Shaping a minibinder against a Roseburia DUF3343 protein

The target was a DUF3343 domain-containing protein from unclassified Roseburia, possibly one domain of it: MRQKHRQLIITFSTTTQALRVEKFCQENGICGRMIPVPGEIKAGCGLAWKTEPQEQEHIAGKLQQAGMEWETMTVMELY

The starting design was an 85-residue minibinder: QSLFKNFKDFFKLIENLVKSFIDEYLGGKGEDFKIPESQKKDKKSMKKLFAEAMKMAKSEKDKKEVEKLEKIFDKAYEEFVKKNQ

Predicted structure:
């Protein structure tokens, strides 16, 4: 049975931003996966990076150092 | 500014997105999802990924979610083409 968990959701203004982050995370072994935006989120380009809430500070630092852009970074409950 | 070197890199990212979609929305096992290698590096061939996801959709709700994912792909493809021109 699937249960909701607290997840970190990073949204993007464009699909280019999202795919760029996906490539960066895969190349650097950063935890998470790219998903379509959950129905509760109406903003952004339709894609979001989902990962563990405790990763927020680490991932934000890595993305910022690499010059990556994102729209929002929010913890929410998802399956 | 060179976010994607070629169509192969773009295709891989979309393939990963479809696998994630299968896990998150279809209740399937995206890891067991096998993508055909008959891809000819064009938009039509990439849309076969969504046809395979559609086969896994068992309800009208799930089919609508696959359609939404395909629309996201169409937009992403347009952005990819613009950025490589």
């Amino acid at each position: 049975m699937r249960q909701k968990h607290r997840q970190l959701i990073i949204t993007f203004s464009t699909t280019t931003q999202a795919l760029r982050v996906e490539k960066f995370c895969q190349e650097n072994g950063i935890c998470g996966r790219m998903i379509p935006v959950p129905g509760e989120i109406k903003a952004g380009c339709g894609l979001a990076w989902k990962t563990e809430p405790q990763e927020q500070e680490h991932i934000a630092g890595k993305l910022q150092q690499a010059g990556m852009e994102w729209e929002t970074m929010t913890v929410m409950e998802l399956y | 500014q060179s976010l994607f070197k070629n169509f192969k890199d773009f295709f891989k990212l979309i393939e990963n997105l479809v696998k994630s979609f299968i896990d998150e929305y279809l209740g399937g096992k995206g890891e067991d999802f096998k993508i055909p290698e008959s891809q000819k590096k064009d938009k039509k061939s990439m849309k076969k990924l969504f046809a395979e996801a559609m086969k896994m959709a068992k309800s009208e709700k799930d089919k609508k979610e696959v359609e939404k994912l395909e629309k996201i792909f169409d937009k992403a493809y347009e952005e990819f083409v613009k950025k490589n021109q």

The site combined a target helix bearing T15, L19, R20, E22 and K23 with a strand running from R33 to P36 and neighboring residues such as G46, L47 and K50. The binder laid its first helix across this partly hydrophobic, partly charged surface, with its third helix beside the target's T15.

Every structure and every verdict on binding here came from computation, not experiment. Each round made substitutions in the reference, the best binder so far, and was judged against it.

Round 1. The opening variant was F10L + D23S + E79D. The binder's F10 had packed on target L19, its D23 had formed a salt bridge with target R33, and its E79 had hydrogen-bonded to target T15 and T16. The predicted effect was negative, and the starting design remained the reference. No reliable pose emerged. All three side chains became smaller, so lost reach or lost charge may have mattered.

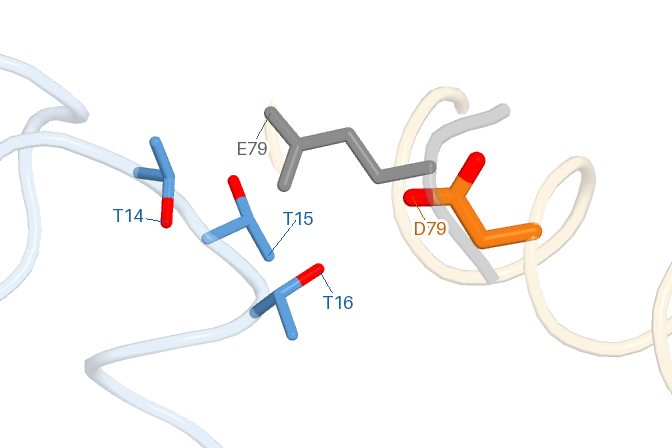
E79D beside target T14, T15 and T16, with the old side chain gray, the new one orange and target residues blue. Throughout, dashed lines are the polar contacts of just the one model drawn; the discussion ignores those that don't recur across predictions.

Round 2. Next came L3F + L17K + E79K. The binder's L3 had rested on target T16 and R20, L17 on target M34, I35, P36 and L47, and E79 on target T15. The variant underperformed badly in silico and was dropped. Its placement was uncertain. Lysine in a hydrophobic patch was a plausible cause, as was the charge reversal at binder position 79.

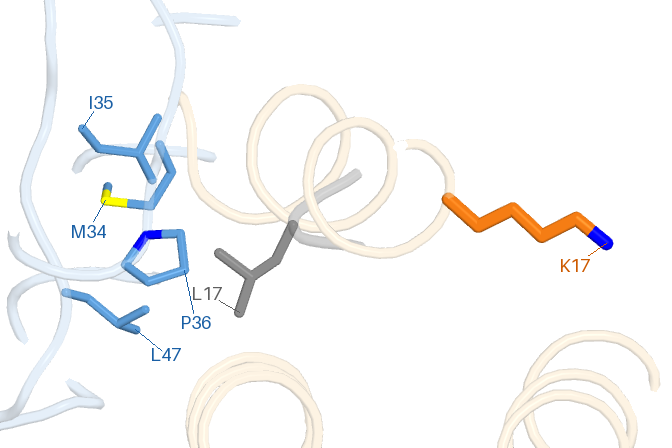
L17K, laid onto the earlier pose, with target M34, I35, P36 and L47.

Round 3. F21->Q replaced a binder ring that had packed on target P36. This was predicted to destabilize the complex severely, and the reference stood. With no dependable pose, one could only infer that a long, polar amide sat poorly beside proline.

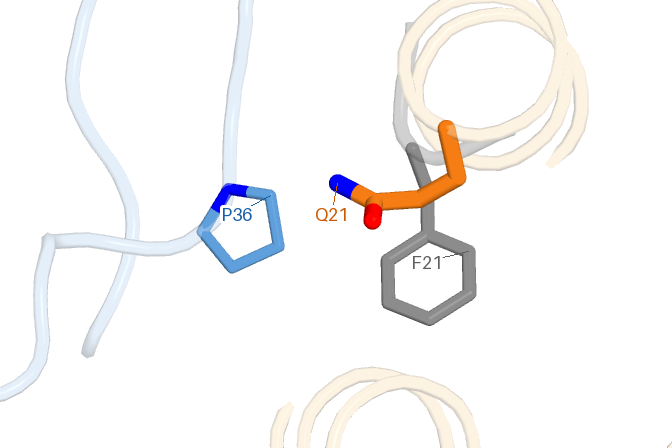
F21->Q next to target P36.

Round 4. L3->D put an acid where the binder's leucine had touched target T16 and R20. The result was a predicted loss, and it was not kept. The variant found no convincing pose, perhaps because this design relied on the leucine's packing.

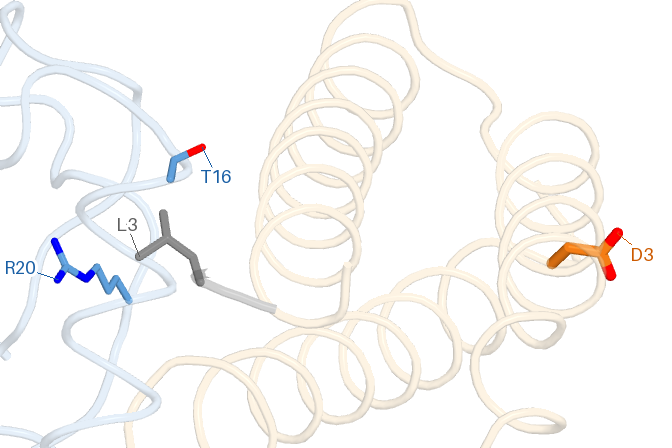
L3->D, laid onto the earlier pose, with target T16 and R20.

Round 5. F21->T revisited the binder ring lying on target P36. This variant outperformed the starting design in silico and became the reference. The threonine only grazed the proline, while binder K68 gained a hydrogen bond to the backbone of target V37, and binder K83 to target T16. Since glutamine had fared poorly here, removing the ring was not enough; a compact side chain may have let the binder settle differently.

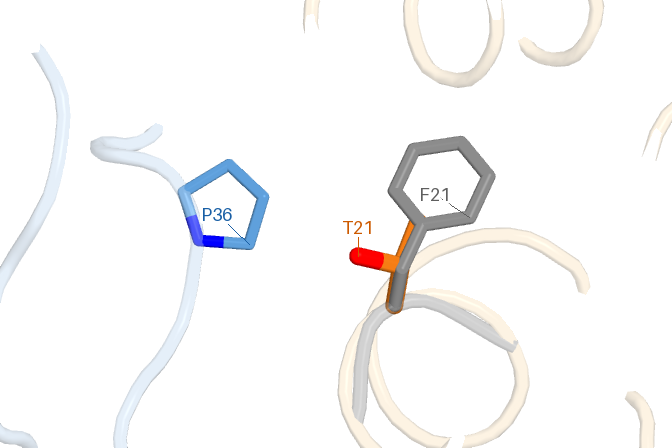
F21->T next to target P36.

Round 6. In L13I + L17E + K83E, the binder residues replaced had packed on target L19, E22 and K23 (L13), packed on target M34 and L47 (L17), and hydrogen-bonded to target T16 (K83). A large predicted loss followed, leaving the reference in place. No trustworthy pose was found. Burying a charge at binder position 17 was again a suspect, though it was not tested alone.

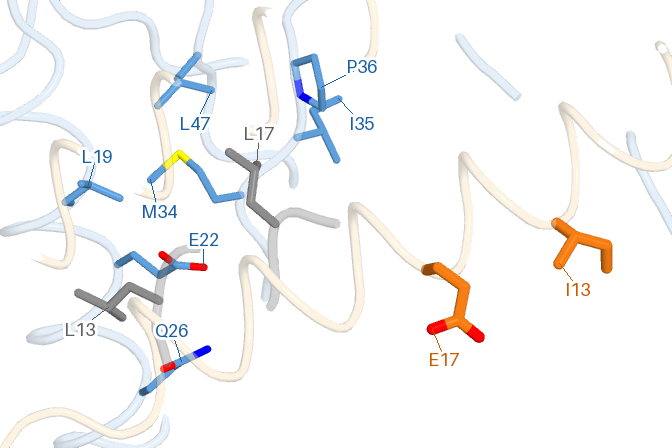
L17E + L13I, laid onto the earlier pose, with target L19, E22, M34 and L47.

Round 7. L3->D returned, now in a binder carrying T21, whose L3 touched only target R20. The predicted effect was positive, and the aspartate was carried forward. It formed a salt bridge with that arginine. Binder E79 gained a hydrogen bond to the backbone of target T15, while binder K83 lost its bond to target T16. Charge pairing probably helped, but the contrast with round 4 showed that its value depended on the surrounding design.

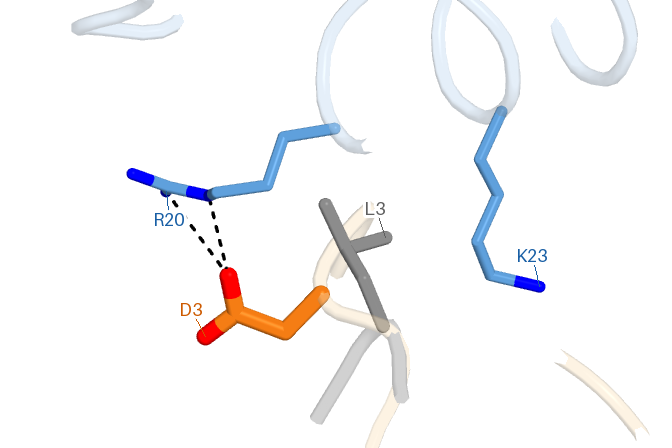
L3->D with target R20 and K23.

Round 8. The substitutions were F4Y + E24V + A76S. Binder F4 had packed on target T16 and L19, and binder A76 on target T15. Binder E24 had lain on target I35 and formed salt bridges with target R33 and K50. The set was predicted to destabilize the complex strongly and was discarded. It yielded no credible pose. Valine could not pair with those positive charges, although the added hydroxyls might also have been costly.

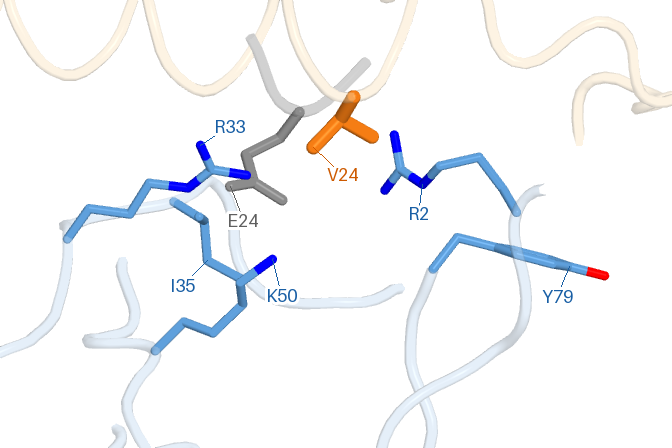
E24->V with target R33, I35 and K50.

Round 9. S2K + L13P + I72L altered a binder serine that brushed target R20 and K23, a leucine on target L19, and an isoleucine on target P36, G46 and L47. In silico it underperformed by a wide margin, so the reference stayed. The pose was unresolved. Lysine near positive charges, proline within a helix and reshaped packing were all possible causes.

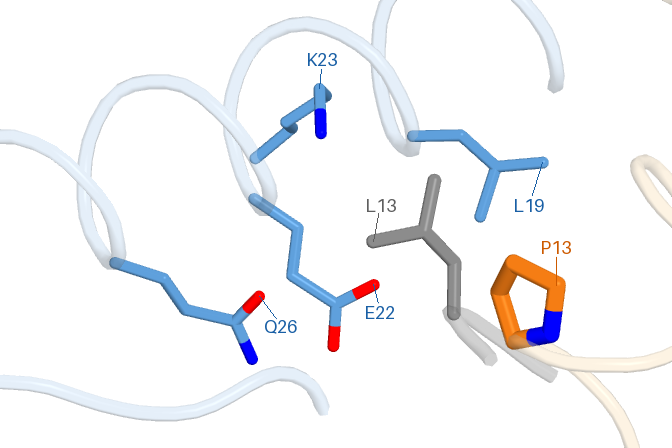
L13->P with target L19, E22, K23 and Q26.

Round 10. K29P + D42T changed two binder residues, in a loop and in the second helix, that had made no consistent target contact. The pair brought a predicted gain and became the reference.

The pose shifted. Binder P29 packed on target R2 and Y79, while binder T42 packed on target P36 and hydrogen-bonded to the backbone of target G46. Binder T21 now met target P36, binder E31 met target Y79, and binder D32 bonded backbone to backbone with target G39. Binder Y25 and K68 lost their bonds to the target backbone, and binder D23 its packing on target R33. A stiffer loop and an uncharged residue beside the target's proline may together have favored this arrangement.

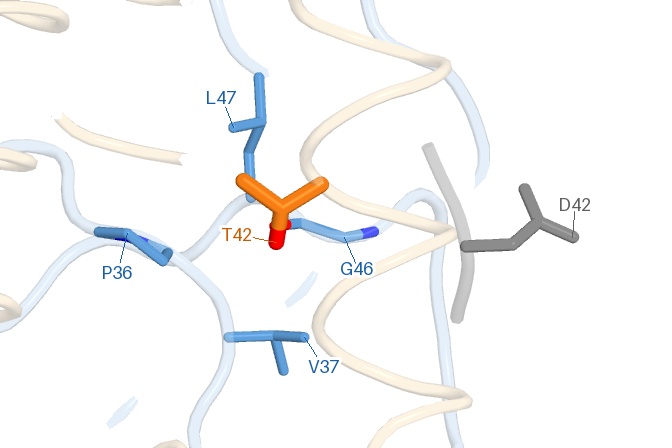
D42->T, with the old binder laid onto the new pose, beside target P36, V37, G46 and L47.

Round 11. Then came E31D + I35V + S38R. Binder E31 had packed on target Y79, binder I35 had skimmed target G39, and binder S38 had skimmed target V37, G39 and I41. The predicted effect was neutral, and the reference was retained. Binder D31 kept the tyrosine contact, and binder V35 packed on target G39. Binder R38 lay along target V37, G39 and K42, bonding to the glycine's backbone. Extra contacts at this exposed loop apparently added little overall.

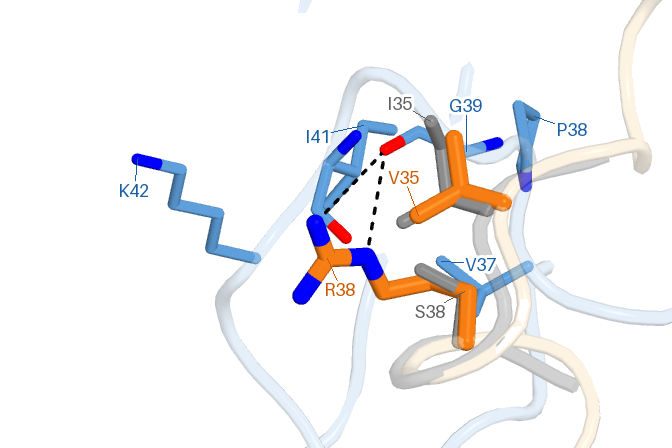
S38R + I35V with target V37, P38, G39, I41 and K42.

Round 12. F4H + E24M + E31Q replaced the binder's ring on target L19, R20 and K23, its acid paired with target K50, and its contact with target Y79. The predicted loss was large, and none was kept. Binder H4 had no lasting contact, and binder Q31 hardly reached the tyrosine. Binder M24 still packed on target I35 and P36 but lacked the salt bridge. Weaker packing and lost charge pairing probably both contributed.

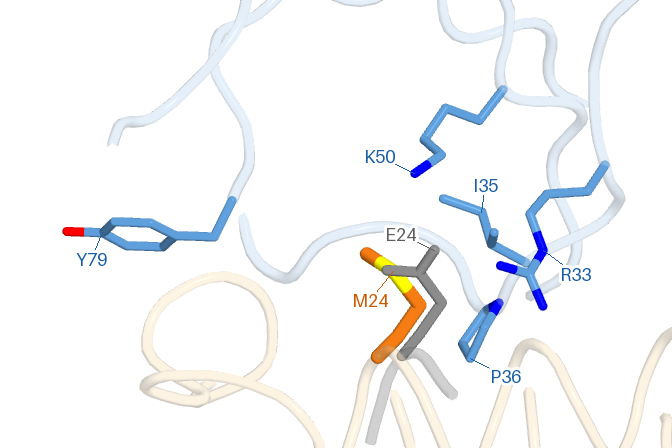
E24->M with target R33, I35, P36 and K50.

Round 13. Q1S + L13P + F33Y followed. Binder Q1 had no regular partner, binder L13 lay on target E22 and K23, and binder F33 covered target P36, V37 and P38. The combination was predicted to stabilize the complex and took over as the reference. Binder S1 stayed free, binder P13 packed on target L19 and E22, and binder Y33 kept the target prolines. Binder D9 gained a salt bridge with target K23, though it also approached the like-charged target E27. No substitution could be credited alone, but proline, part of the loss in round 9, was evidently acceptable in this setting.

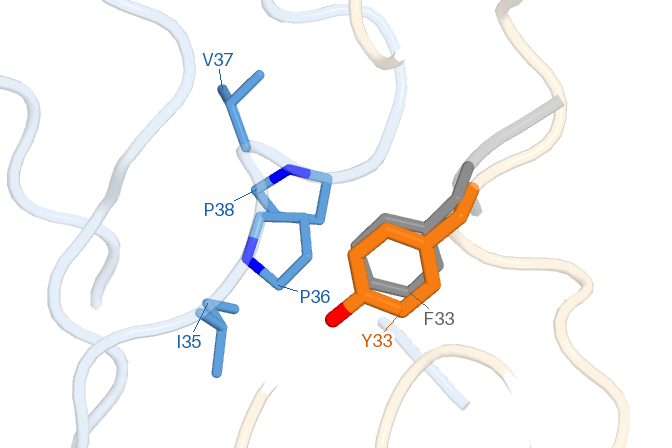
F33->Y with target I35, P36, V37 and P38.

Round 14. L49M + E60K changed a binder leucine packed on target T15 and L19 and a glutamate without steady target contact. The predicted effect was strongly negative, and the reference held. Binder M49 packed on target L47 instead, binder K60 remained unengaged, and binder D23 lost its packing on target R33. Leaving the target helix was the likelier cost, although the charge reversal could have acted indirectly.

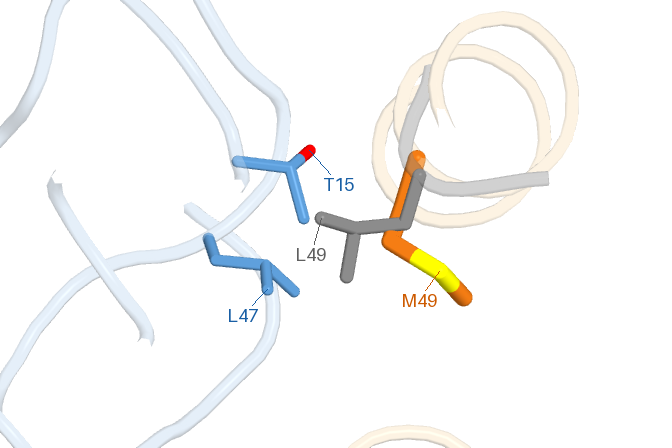
L49->M, with the old binder laid onto the new pose, beside target T15 and L47.

Round 15. L17->T shortened the binder side chain resting on target M34 and L47. It underperformed markedly in silico and was set aside. The threonine kept target M34 and hydrogen-bonded to target E22, but no longer reached target L47. Binder Q39 and T42 also lost their bonds to the backbone of target V37 and G46. The new polar contact seemingly could not make up for the looser fit.

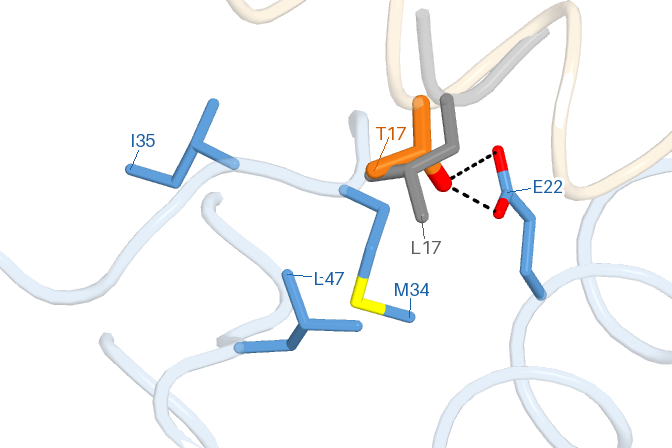
L17->T with target E22, M34, I35 and L47.

Round 16. K48->E reversed the charge of a binder residue that just brushed target T15. Predicted binding was essentially unchanged, so the lysine stayed. The glutamate made equally light contact, and binder D9 lost its packing on target K23. This position was probably too peripheral for its charge to matter.

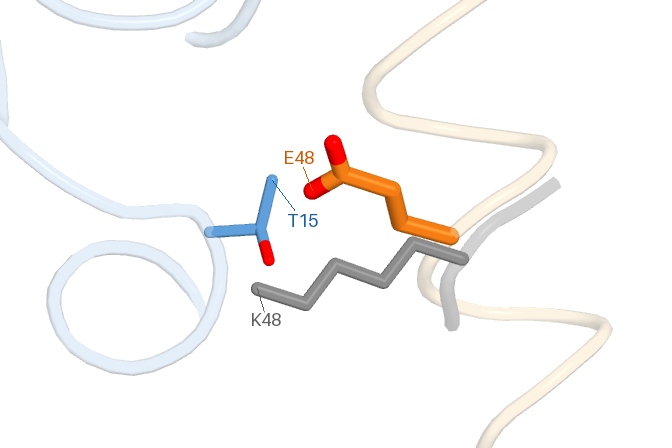
K48->E next to target T15.

Round 17. F10Y + L17T altered the binder's ring on target L19 and its leucine on target M34 and L47. The variant matched the reference in silico without replacing it. Binder Y10 still packed on target L19. Binder T17 again bonded to target E22, but this time retained target L47 as well as M34. Compared with round 15, the tyrosine offset the threonine's predicted cost, perhaps by adjusting how the helix sat.

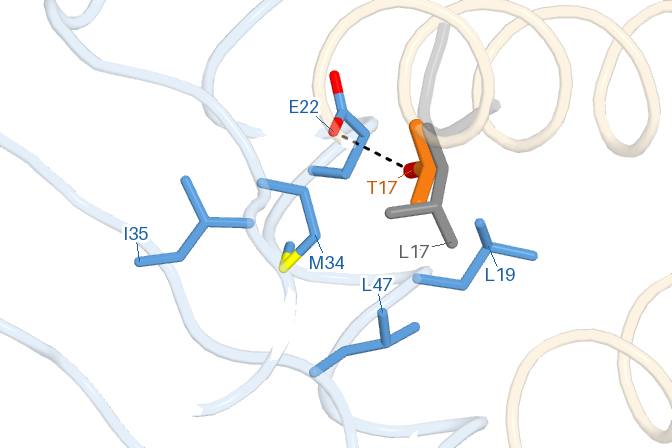
L17->T with target L19, E22, M34, I35 and L47.

The best design overall was that of round 13, carrying Q1S + L3D + L13P + F21T + K29P + F33Y + D42T. It far outperformed the starting design in silico, and its interface was confidently predicted.

Its sequence was: SSDFKNFKDFFKPIENLVKSTIDEYLGGPGEDYKIPESQKKTKKSMKKLFAEAMKMAKSEKDKKEVEKLEKIFDKAYEEFVKKNQ

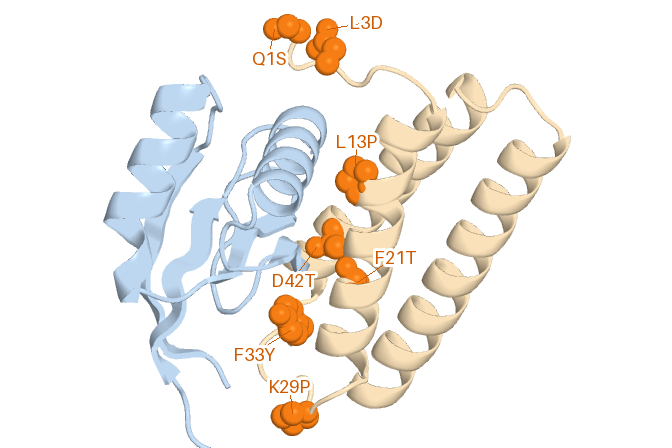
The final complex, with the target pale blue, the binder pale orange and side chains that differ from the start as orange spheres.

The predictions favored hydrophobic cover for target L19, supplied by binder F4, F10, P13, I14 and L49, and a side chain at binder position 17 that reached both target M34 and L47. Leucine did so, whereas threonine managed it only alongside binder Y10. Around target P36 they favored compact threonines at binder positions 21 and 42, with aromatic rings at 25 and 33.

The favored design also answered the target's positive charges with acids: binder D9 for target K23, binder D23 for target R33, and binder E24 for target R33 and K50. Binder D3 helped in one background, but was not among the final contacts. Binder P29, E31 and D32 covered the target's chain ends, while binder S20, D32, Q39, K41, T42 and S45 hydrogen-bonded to its backbone.

The predictions disfavored glutamine at binder position 21. They also disfavored variants that charged binder position 17, removed the acid at 24, or replaced F4 or L49, although those substitutions came only in combinations. Above all, they favored judging each substitution in context, since the same side chain could accompany a predicted loss in one design and a predicted gain in another.